# Design review of a minibinder for a Cytophagales mobilization protein

The binder covers a long face formed by helices of the target, a mobilization protein from Cytophagales. Leucine, isoleucine, valine and phenylalanine side chains run along this surface, interspersed with polar and charged groups. All structures and binding outcomes described here are computed, and none has been measured.

Target sequence: MKDTQENKTHKITFRLKAQEAKFLDDFAGSAGISRSDTLRNLIRKIQGDASIIKTDKLLNTLSDLAAEQGRVNNNINQLARHANQYSKVSDLDPKVFVRFNTLLNRHLDFQEDMNRTFRKIYKSIS

Starting binder: MDEEDFDDFFDGLSIIEKIEKFIKKIKEVTDFIDEHIDDPEALMKALETLEEIEDEMLEFLKKFAQ

Computed backbone of the complex, before any changes:
Amino acid sequence: MKDTQENKTHKITFRLKAQEAKFLDDFAGSAGISRSDTLRNLIRKIQGDASIIKTDKLLNTLSDLAAEQGRVNNNINQLARHANQYSKVSDLDPKVFVRFNTLLNRHLDFQEDMNRTFRKIYKSIS
Amino acid sequence: MDEEDFDDFFDGLSIIEKIEKFIKKIKEVTDFIDEHIDDPEALMKALETLEEIEDEMLEFLKKFAQ
Repeated sequence: MKDTQENKTHKITFRLKAQEAKFLDDFAGSAGISRSDTLRNLIRKIQGDASIIKTDKLLNTLSDLAAEQGRVNNNINQLARHANQYSKVSDLDPKVFVRFNTLLNRHLDFQEDMNRTFRKIYKSIS
Repeated sequence: MDEEDFDDFFDGLSIIEKIEKFIKKIKEVTDFIDEHIDDPEALMKALETLEEIEDEMLEFLKKFAQ
């Protein structure tokens, strides 16, 4: 911990909603420090952890994308079952089967590329 | 925060926003498929839209991963 030789020479003023002020007071009280020290500690944490915050949000967003791809897989499986049902009544346009198979194969290739890409991204941020 | 960390921070936000837009587009298509599961013409349109989204998304992510 650096000593107290540095002077605090800048003052800022801002307003808080009642809930925000109560949270800050409760947190500072539980930590045994002032409002001002609480805010200064938050600033120091942001300065030291800015890359970590970005990394966590990117990881969460990539996880959301993977979950959404899982839903696409479910939709494609549902379409496959529907196409089989339609083919039993022999009214289904053969072009529908070709387009469906093309999308399924493209989606499988897409998943392989996505997994490879996620691995590269995870390496670059670890 | 040094200059390199600052640039990475802004680049990361832009990438996150782009990925979030792809997620929204995919959700719209999957919702459309669920609502129109018994309509083959609508489903084929949705499949074509999904292919376009996946092509664009893959191109974007490959550039980012380089």

The 66-residue binder lays two helices along the target. Helix 1 follows the target from K57 to N75, while helix 2 returns past target V96, F110 and I121. Each variant is built on the running best and compared with it. Mutations always refer to the binder.

Variant 1. D38H+L50M leaves predicted binding about the same. In the connecting loop, D38 only grazes target H82, and histidine finds no lasting partner. In helix 2, methionine rests against target V72 just as leucine does, so one hydrophobic side chain seems able to stand in for the other. The starting design remains the running best.

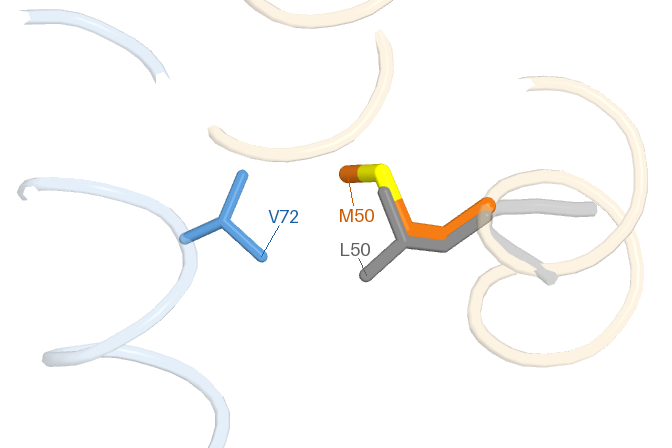
L50M beside target V72, with the old side chain in gray, the new one in orange and target residues in blue. In every panel, a dashed line is a polar contact in that particular model; the text counts only contacts that most of the models share.

Variant 2. A65Q, at the end of helix 2, is predicted to impair binding. Alanine sits against target K120, whereas glutamine touches and hydrogen-bonds to target T117, which binder L61 now also reaches. The added bond brings no net benefit, perhaps because a larger polar side chain fits this spot less well. Alanine stays.

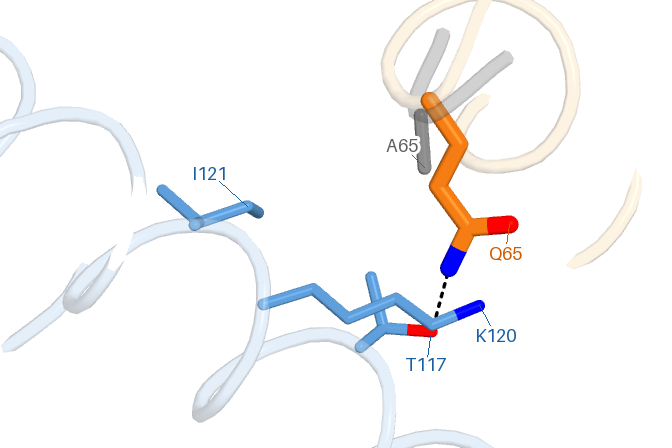
A65Q with target T117, K120 and I121.

Variant 3. L58A+F64W, both in helix 2, also impairs predicted binding. Binder L58 spans target F110 and D113, but alanine reaches only F110. Tryptophan keeps the contact that F64 makes with target I121, while binder A65 loses target K120. Thinner packing at 58 or excess bulk at 64 could be responsible, and the pair is dropped.

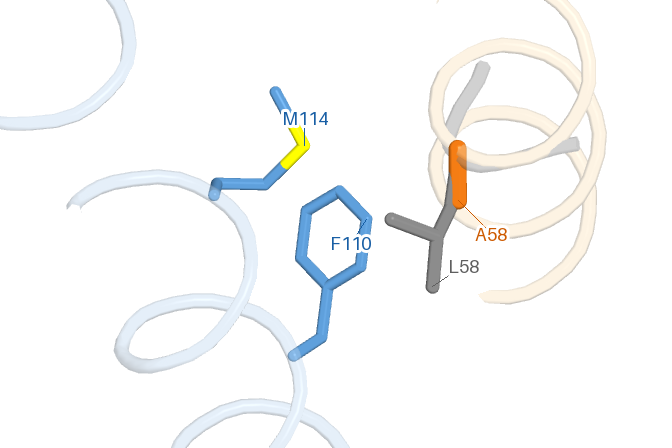
L58A with target F110 and M114.

Variant 4. With K27N+I33L in helix 1, binding is predicted to be impaired. Asparagine removes a positive charge near target R71, but it also gives up most of the lysine's contact with target E68. Leucine at 33 meets target L79 instead of N75, and binder T30 loses target V72. These packing changes may outweigh any relief from repulsion. Neither mutation is kept.

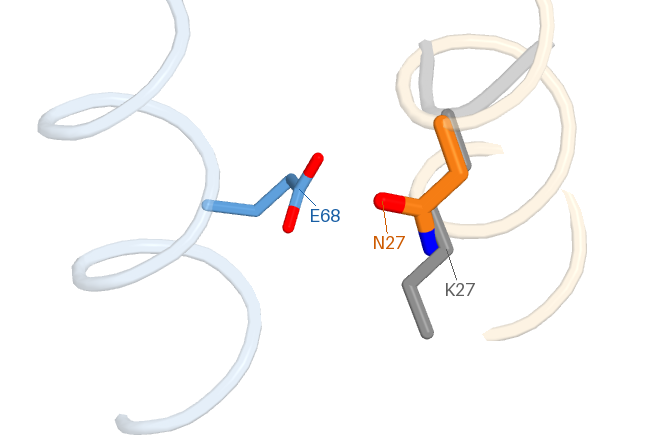
K27N beside target E68.

Variant 5. I19V+T30D, again in helix 1, makes little difference to predicted binding. Valine retains the isoleucine's contacts with target T61 and L65 and adds L62. Aspartate stays against target V72, as threonine does, and gains a hydrogen bond to N75, but it brings a negative charge close to target E68. Bond and repulsion may offset each other, and the running best is unchanged.

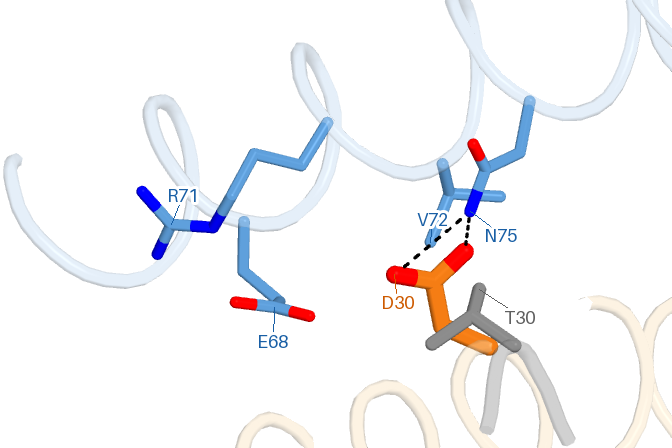
T30D among target E68, R71, V72 and N75.

Variant 6. The helix 1 pair I23L+T30Q is predicted to impair binding. Leucine keeps target D64 and L65 and adds E68, while glutamine extends the contact at position 30 from target V72 to R71. The contacts do not explain the setback, though they show that touching more residues need not help. Both mutations are discarded.

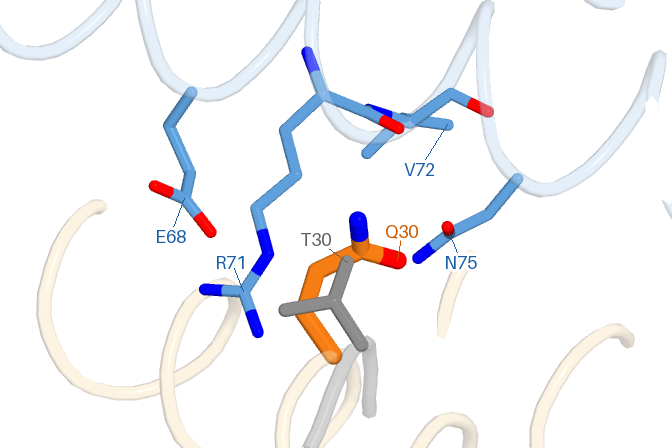
T30Q among target E68, R71, V72 and N75.

Variant 7. E54A, in the middle of helix 2, impairs binding in the prediction. Glutamate hydrogen-bonds to target H107 and leans against F110, and alanine keeps only the F110 contact. Binder A65 also loses target K120. The missing bond is a possible cause, but this comparison alone cannot establish it. E54 is retained.

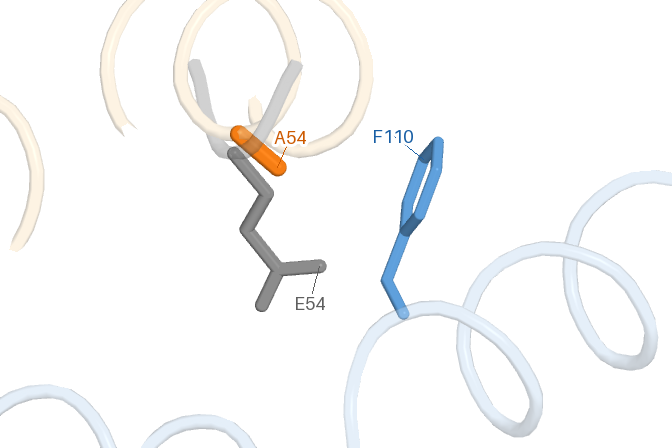
E54A beside target F110.

Variant 8. E54G leaves predicted binding essentially level. Glycine also lacks the H107 bond and hardly reaches F110, and the salt bridge from binder D55 to target R106 disappears. The H107 bond therefore looks dispensable, and its loss is not enough to explain the alanine result. New contacts from binder L43, E48 and F64 to target F100, L103 and L58, respectively, may compensate here. The starting design still stands.

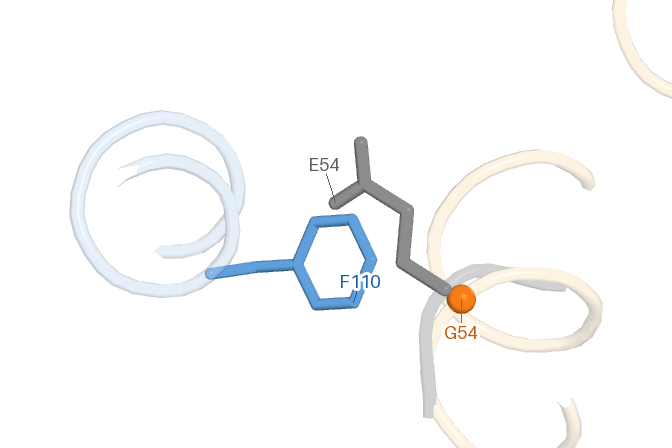
E54G beside target F110.

Variant 9. Binding is predicted to be impaired by D34L, near the end of helix 1. Aspartate lies at the fringe of target N75 and Q78, and leucine settles against N75. Meanwhile, binder T30 loses target V72 and binder L47 loses target L79. A hydrophobic side chain in this polar neighborhood seems a poor trade for that packing, so D34 stays.

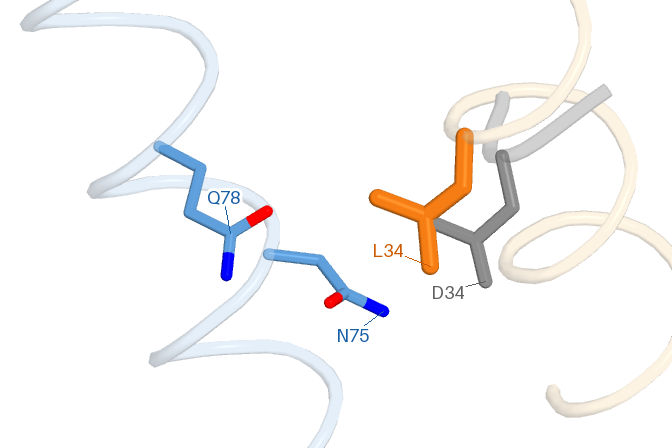
D34L with target N75 and Q78.

Variant 10. L43Q, early in helix 2, is predicted to improve binding. Leucine lies against target L79, which glutamine only brushes in this model. The gains appear nearby, where binder E41 forms a salt bridge with target R99 and binder L47 reaches target I76. The substitution may let this end of the helix seat more favorably. L43Q becomes the running best.

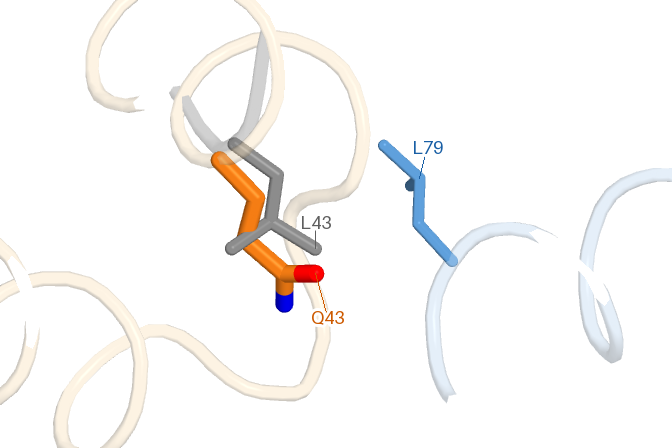
L43Q beside target L79.

Variant 11. F64R, near the end of helix 2, is predicted to impair binding severely. In the running best, phenylalanine bridges target L58 and I121, one on each of the long helices. Arginine holds no stable target contact, and neighboring binder A65 loses I121 too. This single mutation suggests that the hydrophobic patch needs a nonpolar partner and is poorly served by a charged one. F64 is retained.

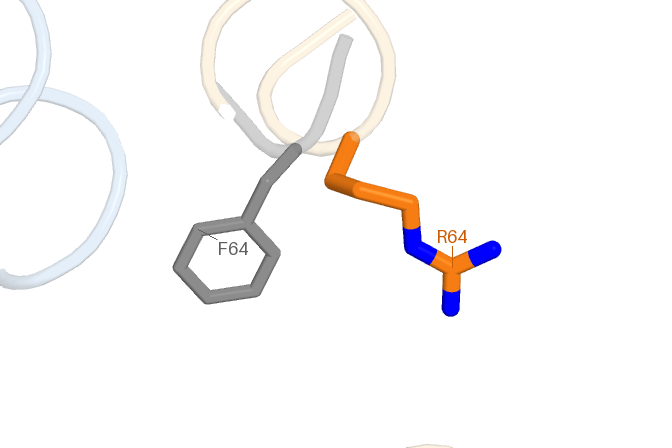
F64R, with no target residue close enough to be drawn.

Variant 12. T30N+I37R improves predicted binding. In the running best, T30 on helix 1 hydrogen-bonds to target E68 and R71 and touches V72. Asparagine bonds to E68, including its backbone, and to N75, while resting against R71. Loop position 37 remains peripheral, trading a faint contact with target H82 for one with Q78, and binder E51 gains a backbone hydrogen bond with target R106. A neutral amide that both donates and accepts hydrogen bonds plausibly suits the polar cluster, although the two mutations are not tested separately. Both join L43Q in the running best.

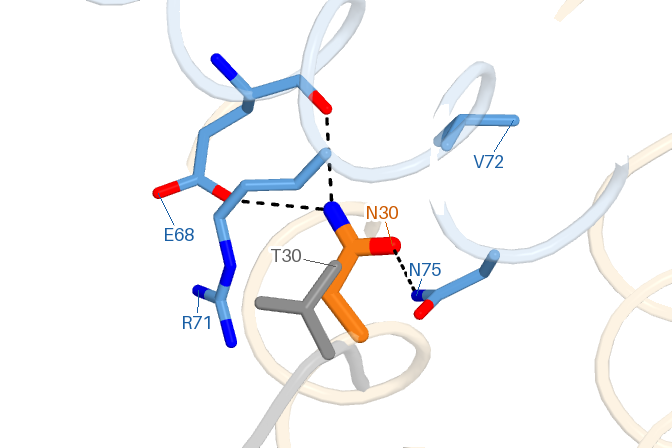
T30N among target E68, R71, V72 and N75.

Variant 13. For I23T+E54I, the prediction is a large impairment of binding. On helix 1, the smaller, polar threonine keeps target D64 and L65 but loses T61. On helix 2, isoleucine touches target F110 as glutamate does. The links from binder E41 to target R99 and from binder E51 to target R106 both vanish. Reduced hydrophobic packing at 23 may contribute, but either mutation could drive the loss, and neither is kept.

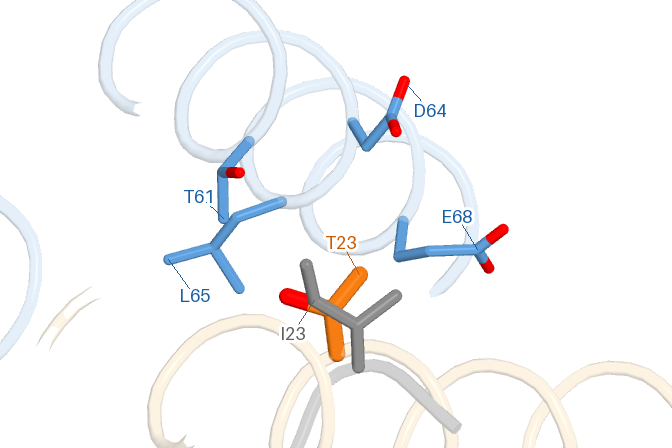
I23T with target T61, D64, L65 and E68.

Variant 14. L13I+P40I has no clear effect on predicted binding. Position 13 in helix 1 stays off the target with either side chain. At the start of helix 2, isoleucine engages target L79 and H82, where proline only skims L79. Binder E51 gains contact with target L103 but loses its backbone bond with R106. The extra packing yields no net advantage, and the running best holds.

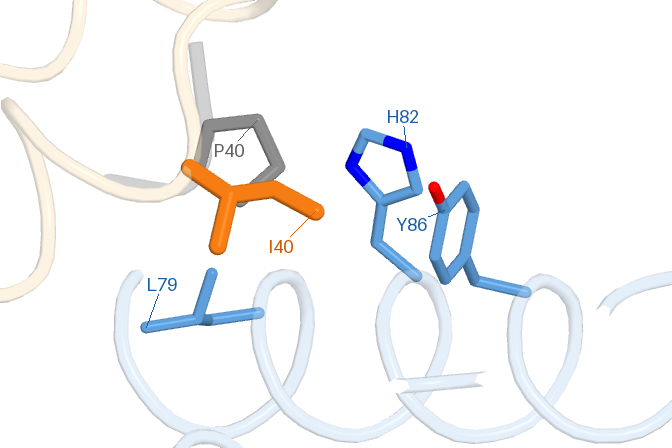
P40I with target L79, H82 and Y86.

Variant 15. Predicted binding is about the same with R37Y+Q43W. In the loop, tyrosine replaces a glancing contact with target Q78 by packing against Q78, L79 and H82, with backbone hydrogen bonds involving Q78 and H82. In helix 2, tryptophan adds target F100 to the L79 contact that Q43 makes in the running best. However, binder E41, L47 and E51 lose their links to target R99, L103 and R106, respectively. The aromatics appear to exchange one set of interactions for another and are not adopted.

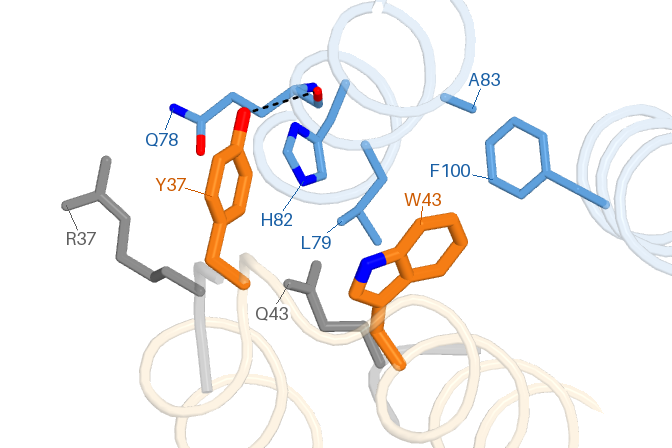
R37Y+Q43W with target Q78, L79, H82, A83 and F100.

Variant 16. N30Q+F64L is predicted to impair binding. Glutamine on helix 1 still bonds to target E68 and N75, but its backbone partner shifts from E68 to V72. Leucine on helix 2 keeps target I121 and loses target L58, and binder I23 loses target T61. The longer amide, the shorter hydrophobic reach, or both could be at fault. N30 and F64 stay.

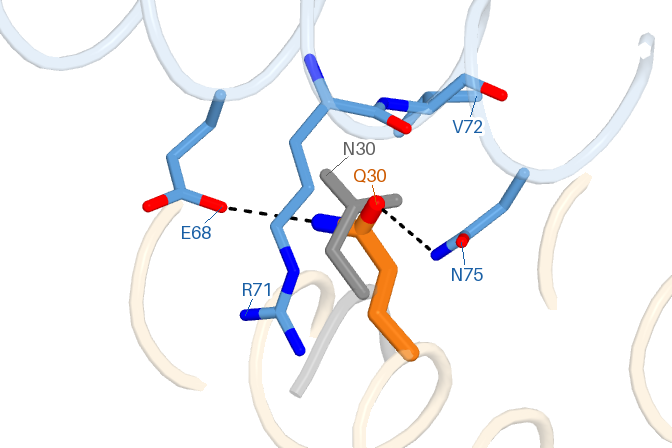
N30Q among target E68, R71, V72 and N75.

Variant 17. G12I, in helix 1, leaves predicted binding much as it was. Isoleucine makes a definite contact with target K54, which glycine scarcely reaches, while binder Q43 loses target L79. The added bulk seems tolerated without being useful, and it is not carried forward.

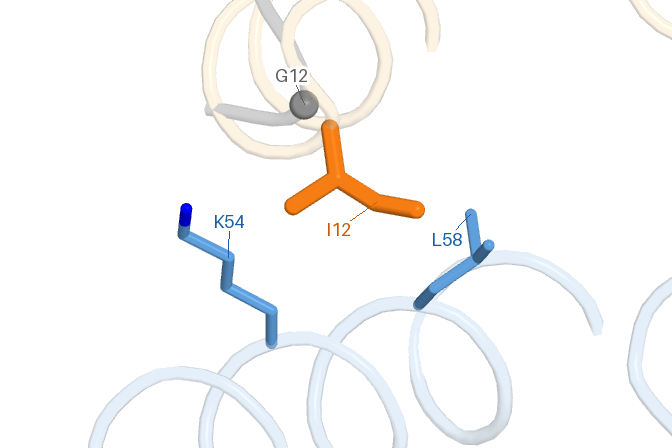
G12I with target K54 and L58.

Variant 18. G12I+P40I likewise produces no appreciable change in predicted binding. The isoleucines turn marginal contacts into firmer ones, with target K54 from helix 1 and target L79 from helix 2. Even together, these additions at the margins bring no evident gain, so the running best is unchanged.

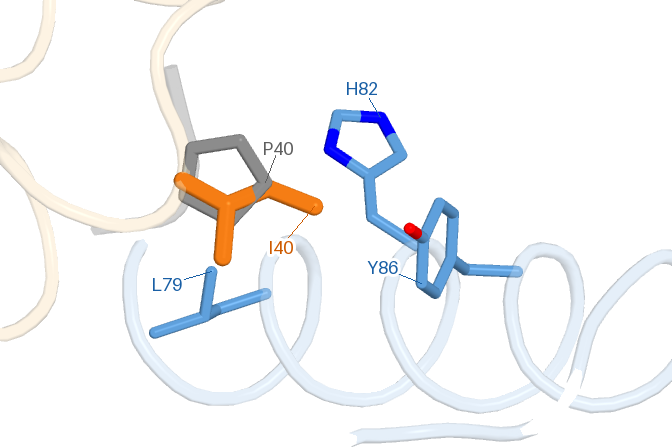
P40I with target L79, H82 and Y86.

The best design overall is variant 12, which carries T30N+I37R+L43Q. It is predicted to bind far better than the starting design, and its interface is modelled with confidence.

Final binder: MDEEDFDDFFDGLSIIEKIEKFIKKIKEVNDFIDEHRDDPEAQMKALETLEEIEDEMLEFLKKFAQ

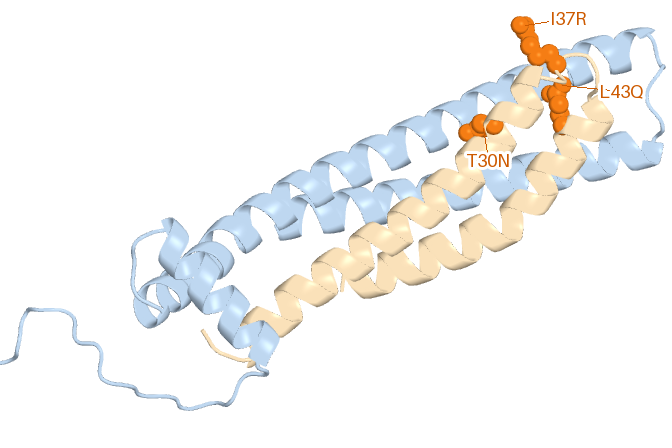
The final complex, with the target in pale blue, the binder in pale orange and side chains that differ from the start as orange spheres.

The predictions favor a binder that lays hydrophobic side chains along both long target helices. On binder helix 1, I16, I19 and I23 cover target L58, T61 and L65. On helix 2, M44, L47 and L50 meet target F100, I76, L103 and V72, while M57, L58 and L61 cover target F110 and M114. Several of these positions are never varied, so their roles rest on modelled contacts. The clearest preference is at binder 64, where phenylalanine spans target L58 and I121. Arginine there is strongly disfavored, and the pairs containing leucine or tryptophan also fall behind. Alanine is preferred to glutamine at 65.

Around target E68, R71 and N75, the predictions favor polar partners. The best design has asparagine at binder 30, whereas both pairs with glutamine there do worse. Its acidic residues complement the target's arginines, with binder D31 and D34 facing R71, E41 and E48 facing R99, and E51 and D55 facing R106. Glutamine is favored over leucine at 43, and no replacement improves on glutamate at 54.

The predictions argue against leucine at binder 34 and, less certainly because the mutations come in pairs, against shrinking binder I23 or L58. Extra bulk at 12 and 40, or aromatics at 37 and 43, adds contacts without improving predicted binding, so a new contact is best judged together with what it displaces.